# Side-chain chemistry at the interface of a minibinder and a Rhizobium DUF2293 protein

A largely helical surface that mixes aromatic and aliphatic side chains with charged ones poses a problem of both shape and polarity: a binder must shield the nonpolar groups from water without crowding them or burying an unpaired charge. Here that surface belongs to a DUF2293 domain-containing protein from Rhizobium, and its partner is a 74-residue minibinder.

Target sequence, possibly a single domain of the protein: MPKYTVDKVSDHIRKHHPRCPEFAVNFFAAEVAKKKWRGASIGKAVGITMQNYLRHNMTRYEGLLLAGVSREDARRLVKPKIDRMIRSWR

Starting binder sequence: MITKEQLIEVVREVMKDDPDLADKAEEYIRENKGSIEDALDVVKLFFLMLGAKSGNPESAAEKAEAVFEKLEKQ

Modelled complex:
Amino acid sequence: MPKYTVDKVSDHIRKHHPRCPEFAVNFFAAEVAKKKWRGASIGKAVGITMQNYLRHNMTRYEGLLLAGVSREDARRLVKPKIDRMIRSWR
Amino acid sequence: MITKEQLIEVVREVMKDDPDLADKAEEYIRENKGSIEDALDVVKLFFLMLGAKSGNPESAAEKAEAVFEKLEKQ
């Protein structure tokens, strides 16, 4: 199972998300490099890592779960903000 | 409506004990070409990721909250 190096992931993020701030590039690259990725390209690994981090840290997702909203509904409600943030890095 | 200059002023006050990091935060805010809401997201992200790297996430969350509280008073 492939494990991507920090340098490879950083280069990928800079190429595909050129407006992503460098501190975030470095953070996401380190997170991706920590894992072995089964059946995921580097682009998929980056996408999963960004979406998961942003959902838990930059949205109301956890608060919605605590308020009794289902996981499925909470994910749907917060997805527009996640997508907007990632798109702003293009 | 909050301006980038107001955001920078508040961030520098919150980060007065680390002027090199305050300089970097200002740079990220000024380089942001989106809305002020995008700049606020960049600032929150910066504090969260800095706290995770330093192993002090509670301090990072307190700084992010302090920024938003100070902006509400302006």
């Amino acid at each position: 199972m492939p494990k991507y190096t920090v340098d490879k992931v950083s280069d990928h993020i800079r190429k595909h998300h050129p407006r992503c701030p460098e501190f975030a590039v470095n953070f996401f690259a380190a997170e991706v490099a920590k894992k072995k990725w089964r059946g995921a390209s580097i682009g998929k690994a980056v996408g999963i890592t960004m979406q998961n981090y942003l959902r838990h840290n930059m949205t109301r997702y956890e608060g919605l779960l605590l308020a009794g909203v289902s996981r499925e509904d909470a994910r749907r409600l917060v997805k527009p903000k996640i997508d907007r943030m990632i798109r702003s890095w293009r | 409506m909050i301006t980038k200059e107001q955001l920078i002023e508040v961030v520098r006050e919150v980060m007065k004990d680390d002027p090199d990091l305050a300089d970097k935060a200002e740079e990220y805010i000024r380089e942001n070409k989106g809305s002020i809401e995008d700049a606020l997201d960049v600032v929150k992200l910066f504090f969260l990721m800095l706290g995770a790297k330093s192993g002090n996430p509670e301090s990072a969350a307190e700084k992010a909250e302090a920024v938003f509280e100070k902006l509400e008073k302006q």

All structures and mutational effects described here are computed predictions, not measurements. Mutations always belong to the binder, and each design is built from, and compared with, the best design so far.

## 1. Lysine 44 to histidine

Lys44, in the binder's third helix, rests against target Met58. Replacing it with histidine is predicted to stabilize the complex, and the mutation is carried forward. His44 keeps the Met58 contact, while binder Val42 now reaches target Pro21. A compact, mostly neutral ring may suit the nonpolar methionine better than a flexible, charged chain does.

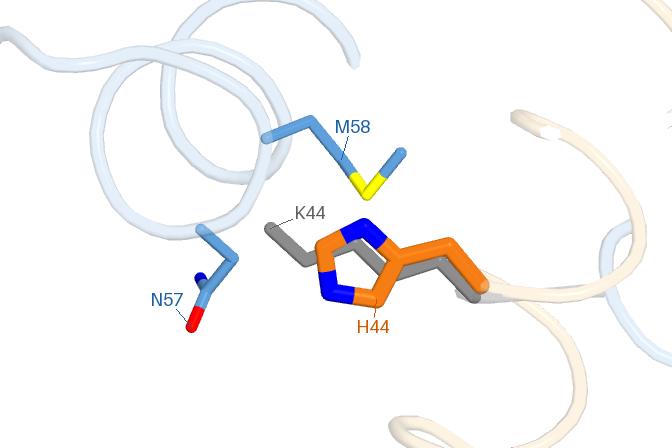
Lysine 44 to histidine beside target Asn57 and Met58, with the old side chain in gray, the new one in orange and target residues in blue. Here and below, any dashes link polar atoms that lie close in one sampled model; the text follows the consensus of the predictions, so the two can differ.

## 2. Leucine 45 to glutamine

The neighboring Leu45 sits among target Phe23, Tyr53, Met58 and Trp89. Glutamine here is predicted to destabilize the complex greatly, so leucine stays. The variant cannot be placed reliably on the target, leaving its contacts unknown. The likely cost is that of removing a polar amide from water and surrounding it with hydrophobic groups.

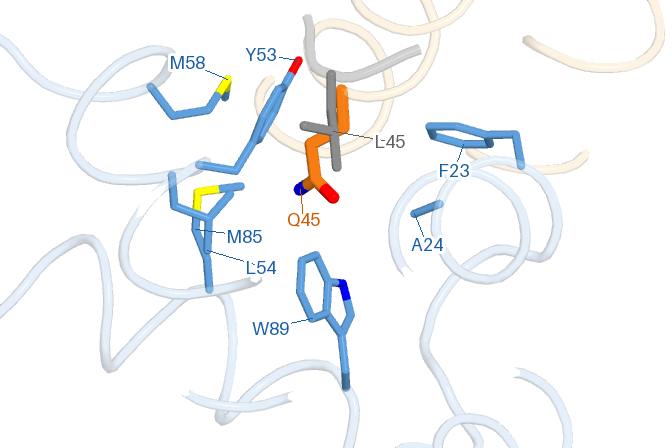
Leucine 45 to glutamine, overlaid on the earlier design's pose, among target residues including Phe23, Tyr53, Met58 and Trp89.

## 3. Phenylalanine 46 to leucine

Phe46, also in the third helix, lies against target Phe23. With leucine in its place the modelled complex is less stable, and the mutation is dropped. Leu46 still touches Phe23, but its smaller, branched side chain probably replaces the contact between aromatic rings only in part.

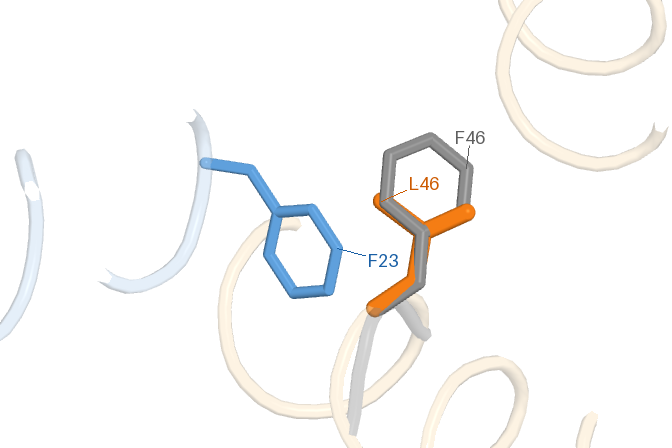
Phenylalanine 46 to leucine next to target Phe23.

## 4. Tyrosine 28 to tryptophan

From the binder's second helix, Tyr28 meets target Pro21 and Phe23. Enlarging it to tryptophan is predicted to destabilize the complex, and tyrosine is retained. Trp28 has the same partners, but binder Lys33 now lies close to target Arg19. Repulsion between these positive charges, or an awkward fit of the larger ring, could explain the loss.

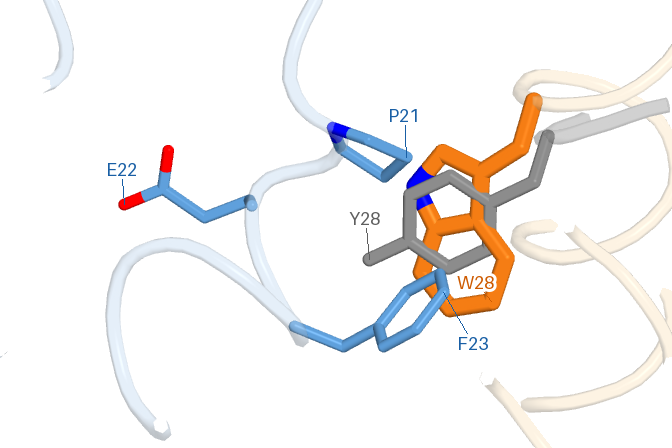
Tyrosine 28 to tryptophan with target Pro21, Glu22 and Phe23.

## 5. Phenylalanine 46 to lysine, methionine 49 to alanine

Phe46 touches target Phe23, and Met49, a helical turn away, spreads across target Phe23, Ala24, Phe27, Phe28 and Tyr53. Together the mutations are predicted to destabilize the complex severely, and neither is kept. No dependable binding geometry emerges. Adding a charge while removing nonpolar bulk plausibly leaves the aromatic patch poorly covered, though the two effects cannot be separated.

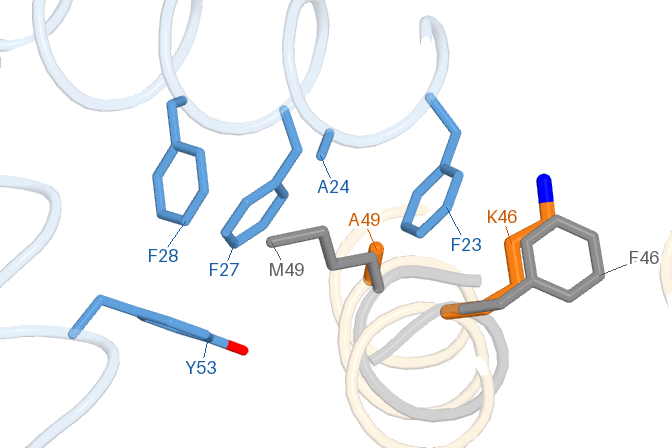
Phenylalanine 46 to lysine and methionine 49 to alanine, with target residues including Phe23, Phe27 and Tyr53.

## 6. Phenylalanine 46 to threonine

This design exchanges the ring facing target Phe23 for a small, polar side chain. The prediction is a far less stable complex, so Phe46 remains. Thr46 only grazes Phe23. Binder Leu50 comes into contact with that ring, but binder Val42 loses target Pro21 and Phe23, and binder Leu45 loses target Tyr53. Bulk at position 46 thus appears to support the surrounding packing.

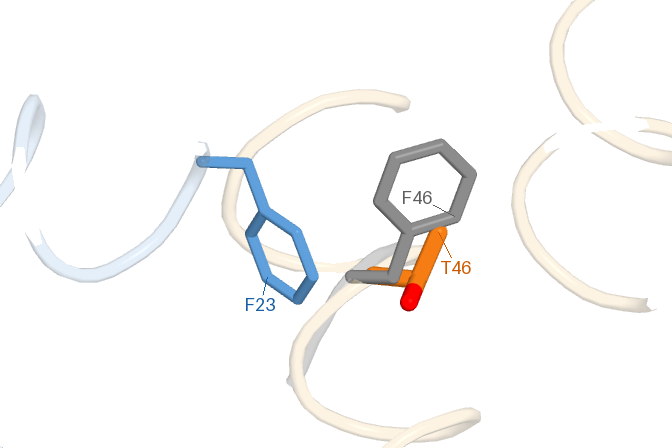
Phenylalanine 46 to threonine next to target Phe23.

## 7. Phenylalanine 46 to leucine, methionine 49 to valine

Phe46 and Met49 share target Phe23, with the methionine extending over the wider aromatic patch. Making both smaller leaves predicted stability essentially unchanged, and the best design so far stands. Leu46 touches Phe23, Val49 touches target Phe23 and Phe27, and binder Leu48 takes over target Met58 from binder Leu45. Because Leu46 alone is unfavorable, valine seems to compensate, perhaps by letting the helix settle differently.

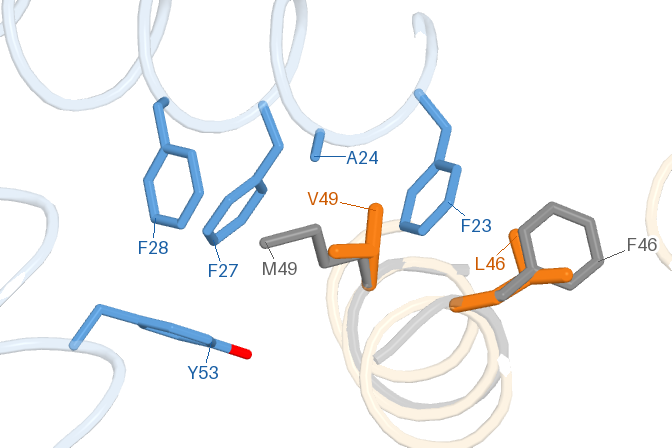
Phenylalanine 46 to leucine and methionine 49 to valine, with target residues including Phe23, Phe27 and Tyr53.

## 8. Tyrosine 28 to phenylalanine, histidine 44 to glutamine, leucine 48 to phenylalanine

Tyr28 contacts target Pro21 and Phe23, while in the third helix His44 meets target Met58 and Leu48 meets target Asn57. The combination is predicted to destabilize the complex and is set aside. Positions 28 and 44 keep their partners, and Phe48 lies against Met58. Binder Ala52 gains target Phe27, whereas binder Asp41 loses Met58. Packing around the methionine may be disturbed, but no single mutation can be blamed.

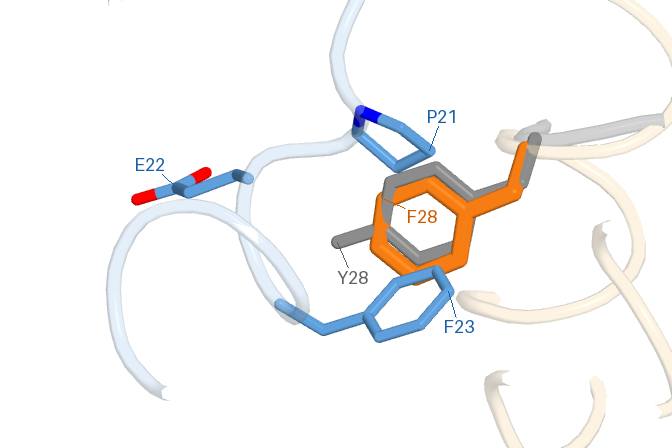
Tyrosine 28 to phenylalanine with target Pro21, Glu22 and Phe23.

## 9. Methionine 49 to isoleucine

Met49 spans target Phe23, Ala24, Phe27, Phe28 and Tyr53. Isoleucine is predicted neither to stabilize nor to destabilize the complex appreciably, and methionine stays. Ile49 reaches only Phe23 and Phe27, and binder Val42 loses target Pro21. Covering those rings may be most of what position 49 needs to do.

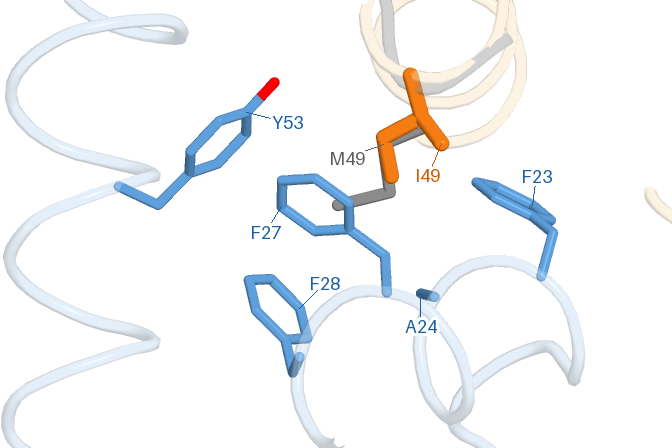
Methionine 49 to isoleucine with target Phe23, Ala24, Phe27, Phe28 and Tyr53.

## 10. Glutamate 37 to phenylalanine, phenylalanine 46 to tyrosine

Glu37, early in the third helix, has no persistent partner on the target, whereas Phe46 adjoins target Phe23. This pair of mutations is predicted to stabilize the complex, and both are carried forward. Phe37 finds no lasting contact either, and Tyr46 stays against Phe23. Tyrosine, which preserves the ring and adds a polar edge, is the likelier contributor, although the contacts do not explain the gain.

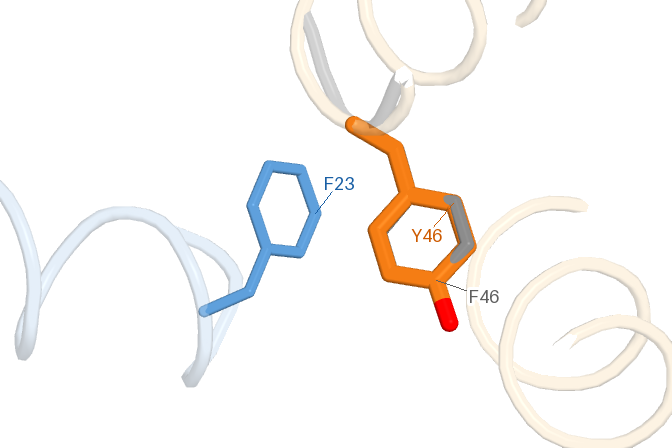
Phenylalanine 46 to tyrosine next to target Phe23.

## 11. Tyrosine 28 to glutamine, tyrosine 46 to phenylalanine, methionine 49 to alanine

All three binder residues border target Phe23, with Tyr28 also covering target Pro21 and Met49 the wider aromatic patch. Predicted stability falls, and the design is discarded. Gln28 and Phe46 touch only Phe23, and Ala49 touches target Phe23 and Phe27. Target Met58 gains binder Leu48 but loses binder Asp41. Thinner hydrophobic coverage is a plausible collective cause.

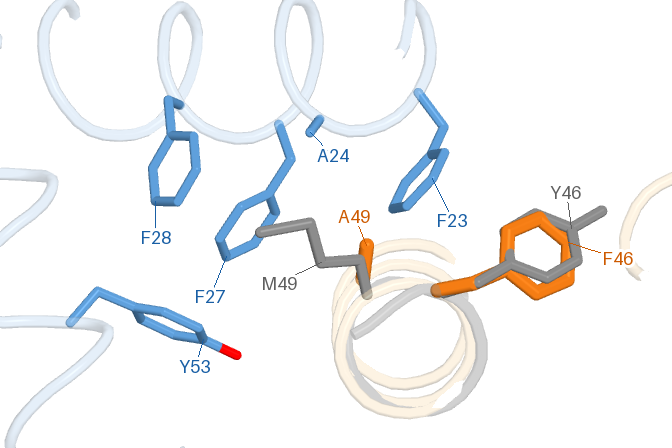
Methionine 49 to alanine and tyrosine 46 to phenylalanine, with target residues including Phe23, Phe27 and Tyr53.

## 12. Alanine 52 to leucine

Ala52, late in the third helix, just brushes target Phe27. Leucine is predicted to destabilize the complex strongly and is not adopted. Leu52 contacts both Phe27 and target Tyr53, so added hydrophobic contact is no guarantee of improvement. Its branched side chain may crowd the region that binder Met49 already occupies.

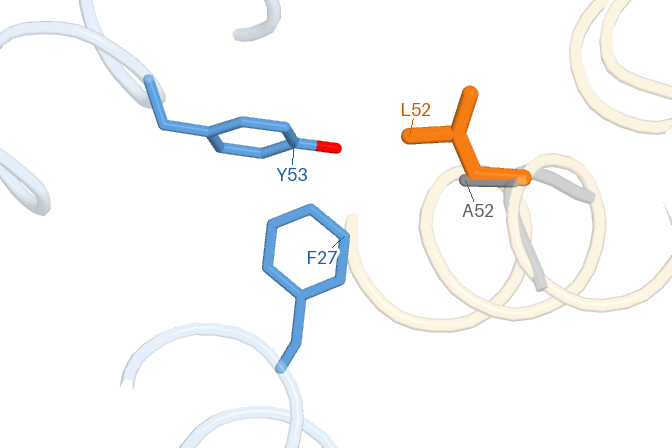
Alanine 52 to leucine with target Phe27 and Tyr53.

## 13. Histidine 44 to glutamate, tyrosine 46 to phenylalanine

His44 rests on target Met58, and Tyr46 on target Phe23. A large destabilization is predicted for the double mutation, so both residues are retained. Glu44 and Phe46 keep the same partners. Since earlier designs accommodate Phe46, suspicion falls on glutamate, which puts a negative charge beside the methionine and a turn from binder Asp41, but its effect is not isolated.

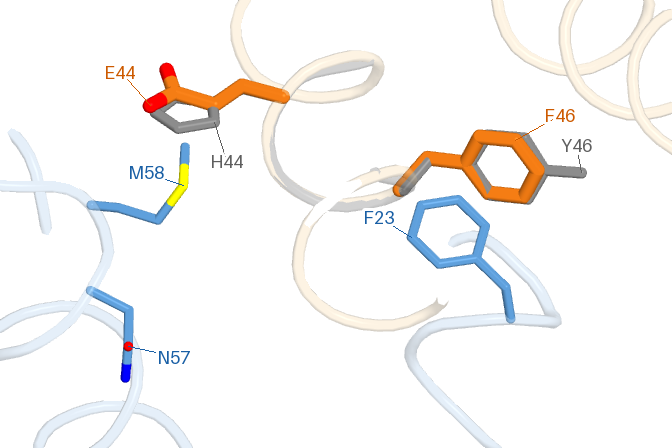
Histidine 44 to glutamate and tyrosine 46 to phenylalanine, with target Phe23, Asn57 and Met58.

## 14. Valine 42 to asparagine, methionine 49 to tyrosine, alanine 52 to lysine

Along the third helix, Val42 touches target Phe23, Met49 covers the aromatic patch, and Ala52 skims target Phe27. These mutations are together predicted to stabilize the complex, and all are carried forward.

Asn42 meets target Pro21 and hydrogen-bonds to target Trp89, while Tyr49 lies against Phe23 and Phe27. Lys52 runs along Phe27 and forms a salt bridge with target Glu31, despite the nearby positive charge of target Lys34. Binder Lys33, Asp38 and Leu48 also gain contacts with target Arg19, Ser88 and Met58, respectively. The benefit probably comes from adding polar partnerships while keeping the rings covered, though each mutation's share is unknown.

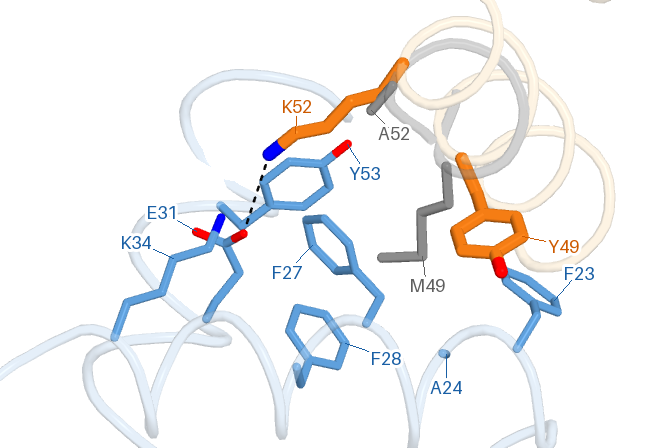
Methionine 49 to tyrosine and alanine 52 to lysine, with target residues including Phe23, Phe27, Glu31 and Lys34.

## 15. Leucine 50 to alanine

Leu50 lies in the third helix and makes no consistent contact with the target. Shortening it to alanine is predicted to destabilize the complex sharply, and leucine stays. Ala50 has no regular target partner either, so direct contacts offer no explanation. Leucine may brace the binder's own fold or the neighboring interface side chains.

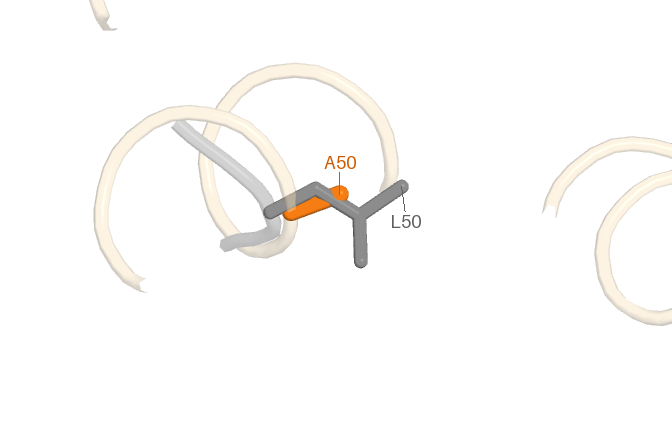
Leucine 50 to alanine, with no target residue near enough to be drawn.

## 16. Glutamate 27 to lysine, phenylalanine 37 to glutamate

Neither Glu27 in the second helix nor Phe37 in the third engages the target consistently. Predicted stability is about the same after both mutations, and the best design so far is unchanged. Lys27 and Glu37 likewise lack lasting target contacts. Unless their effects cancel, Phe37 is dispensable, which supports Tyr46 as the useful change in design 10.

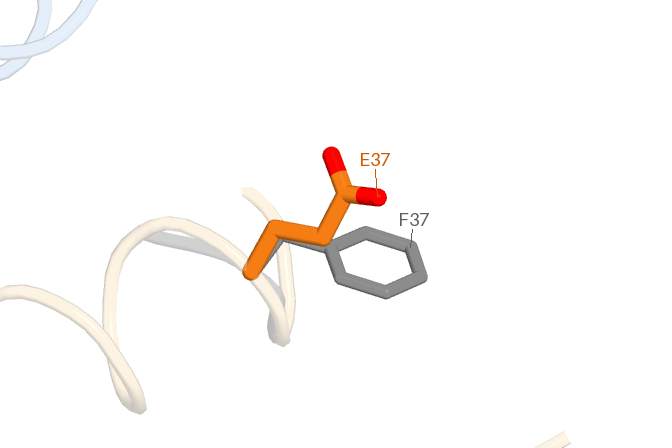
Phenylalanine 37 to glutamate, with no target residue within drawing range.

## The resulting binder and what the target favors

The best design overall is design 14, predicted to form a far more stable complex than the starting binder. It differs from the start by Phe37, Asn42, His44, Tyr46, Tyr49 and Lys52, and its interface is modelled with confidence.

Final binder sequence: MITKEQLIEVVREVMKDDPDLADKAEEYIRENKGSIFDALDNVHLYFLYLGKKSGNPESAAEKAEAVFEKLEKQ

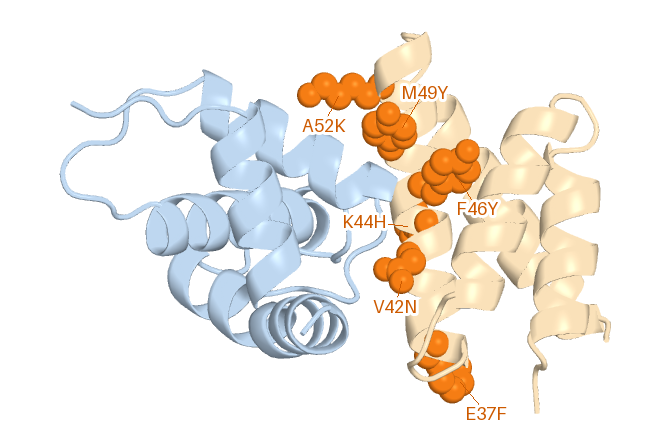
The whole final complex, with the target in pale blue, the binder in pale orange and side chains that differ from the start as orange spheres.

The predictions favor a helix that covers target Phe23, Phe27 and Met58. On the binder, this means leucine at 45, an aromatic ring at 46 (probably best as tyrosine), histidine at 44, and tyrosine at 28 over target Pro21 and Phe23. Position 49 is more permissive, accepting methionine, isoleucine or, alongside other mutations, valine or tyrosine. Around this core, the favored design pairs binder Asp41, Asn42 and Lys52 with target Lys81, Trp89 and Glu31, respectively.

The predictions argue against a polar amide at binder position 45, a small polar residue at 46, tryptophan at 28 and leucine at 52. Charges such as glutamate at 44 or lysine at 46 also look unfavorable, though they appear only in combinations. Finally, the predictions favor leaving binder Leu50 intact, even though it has no lasting contact with the target.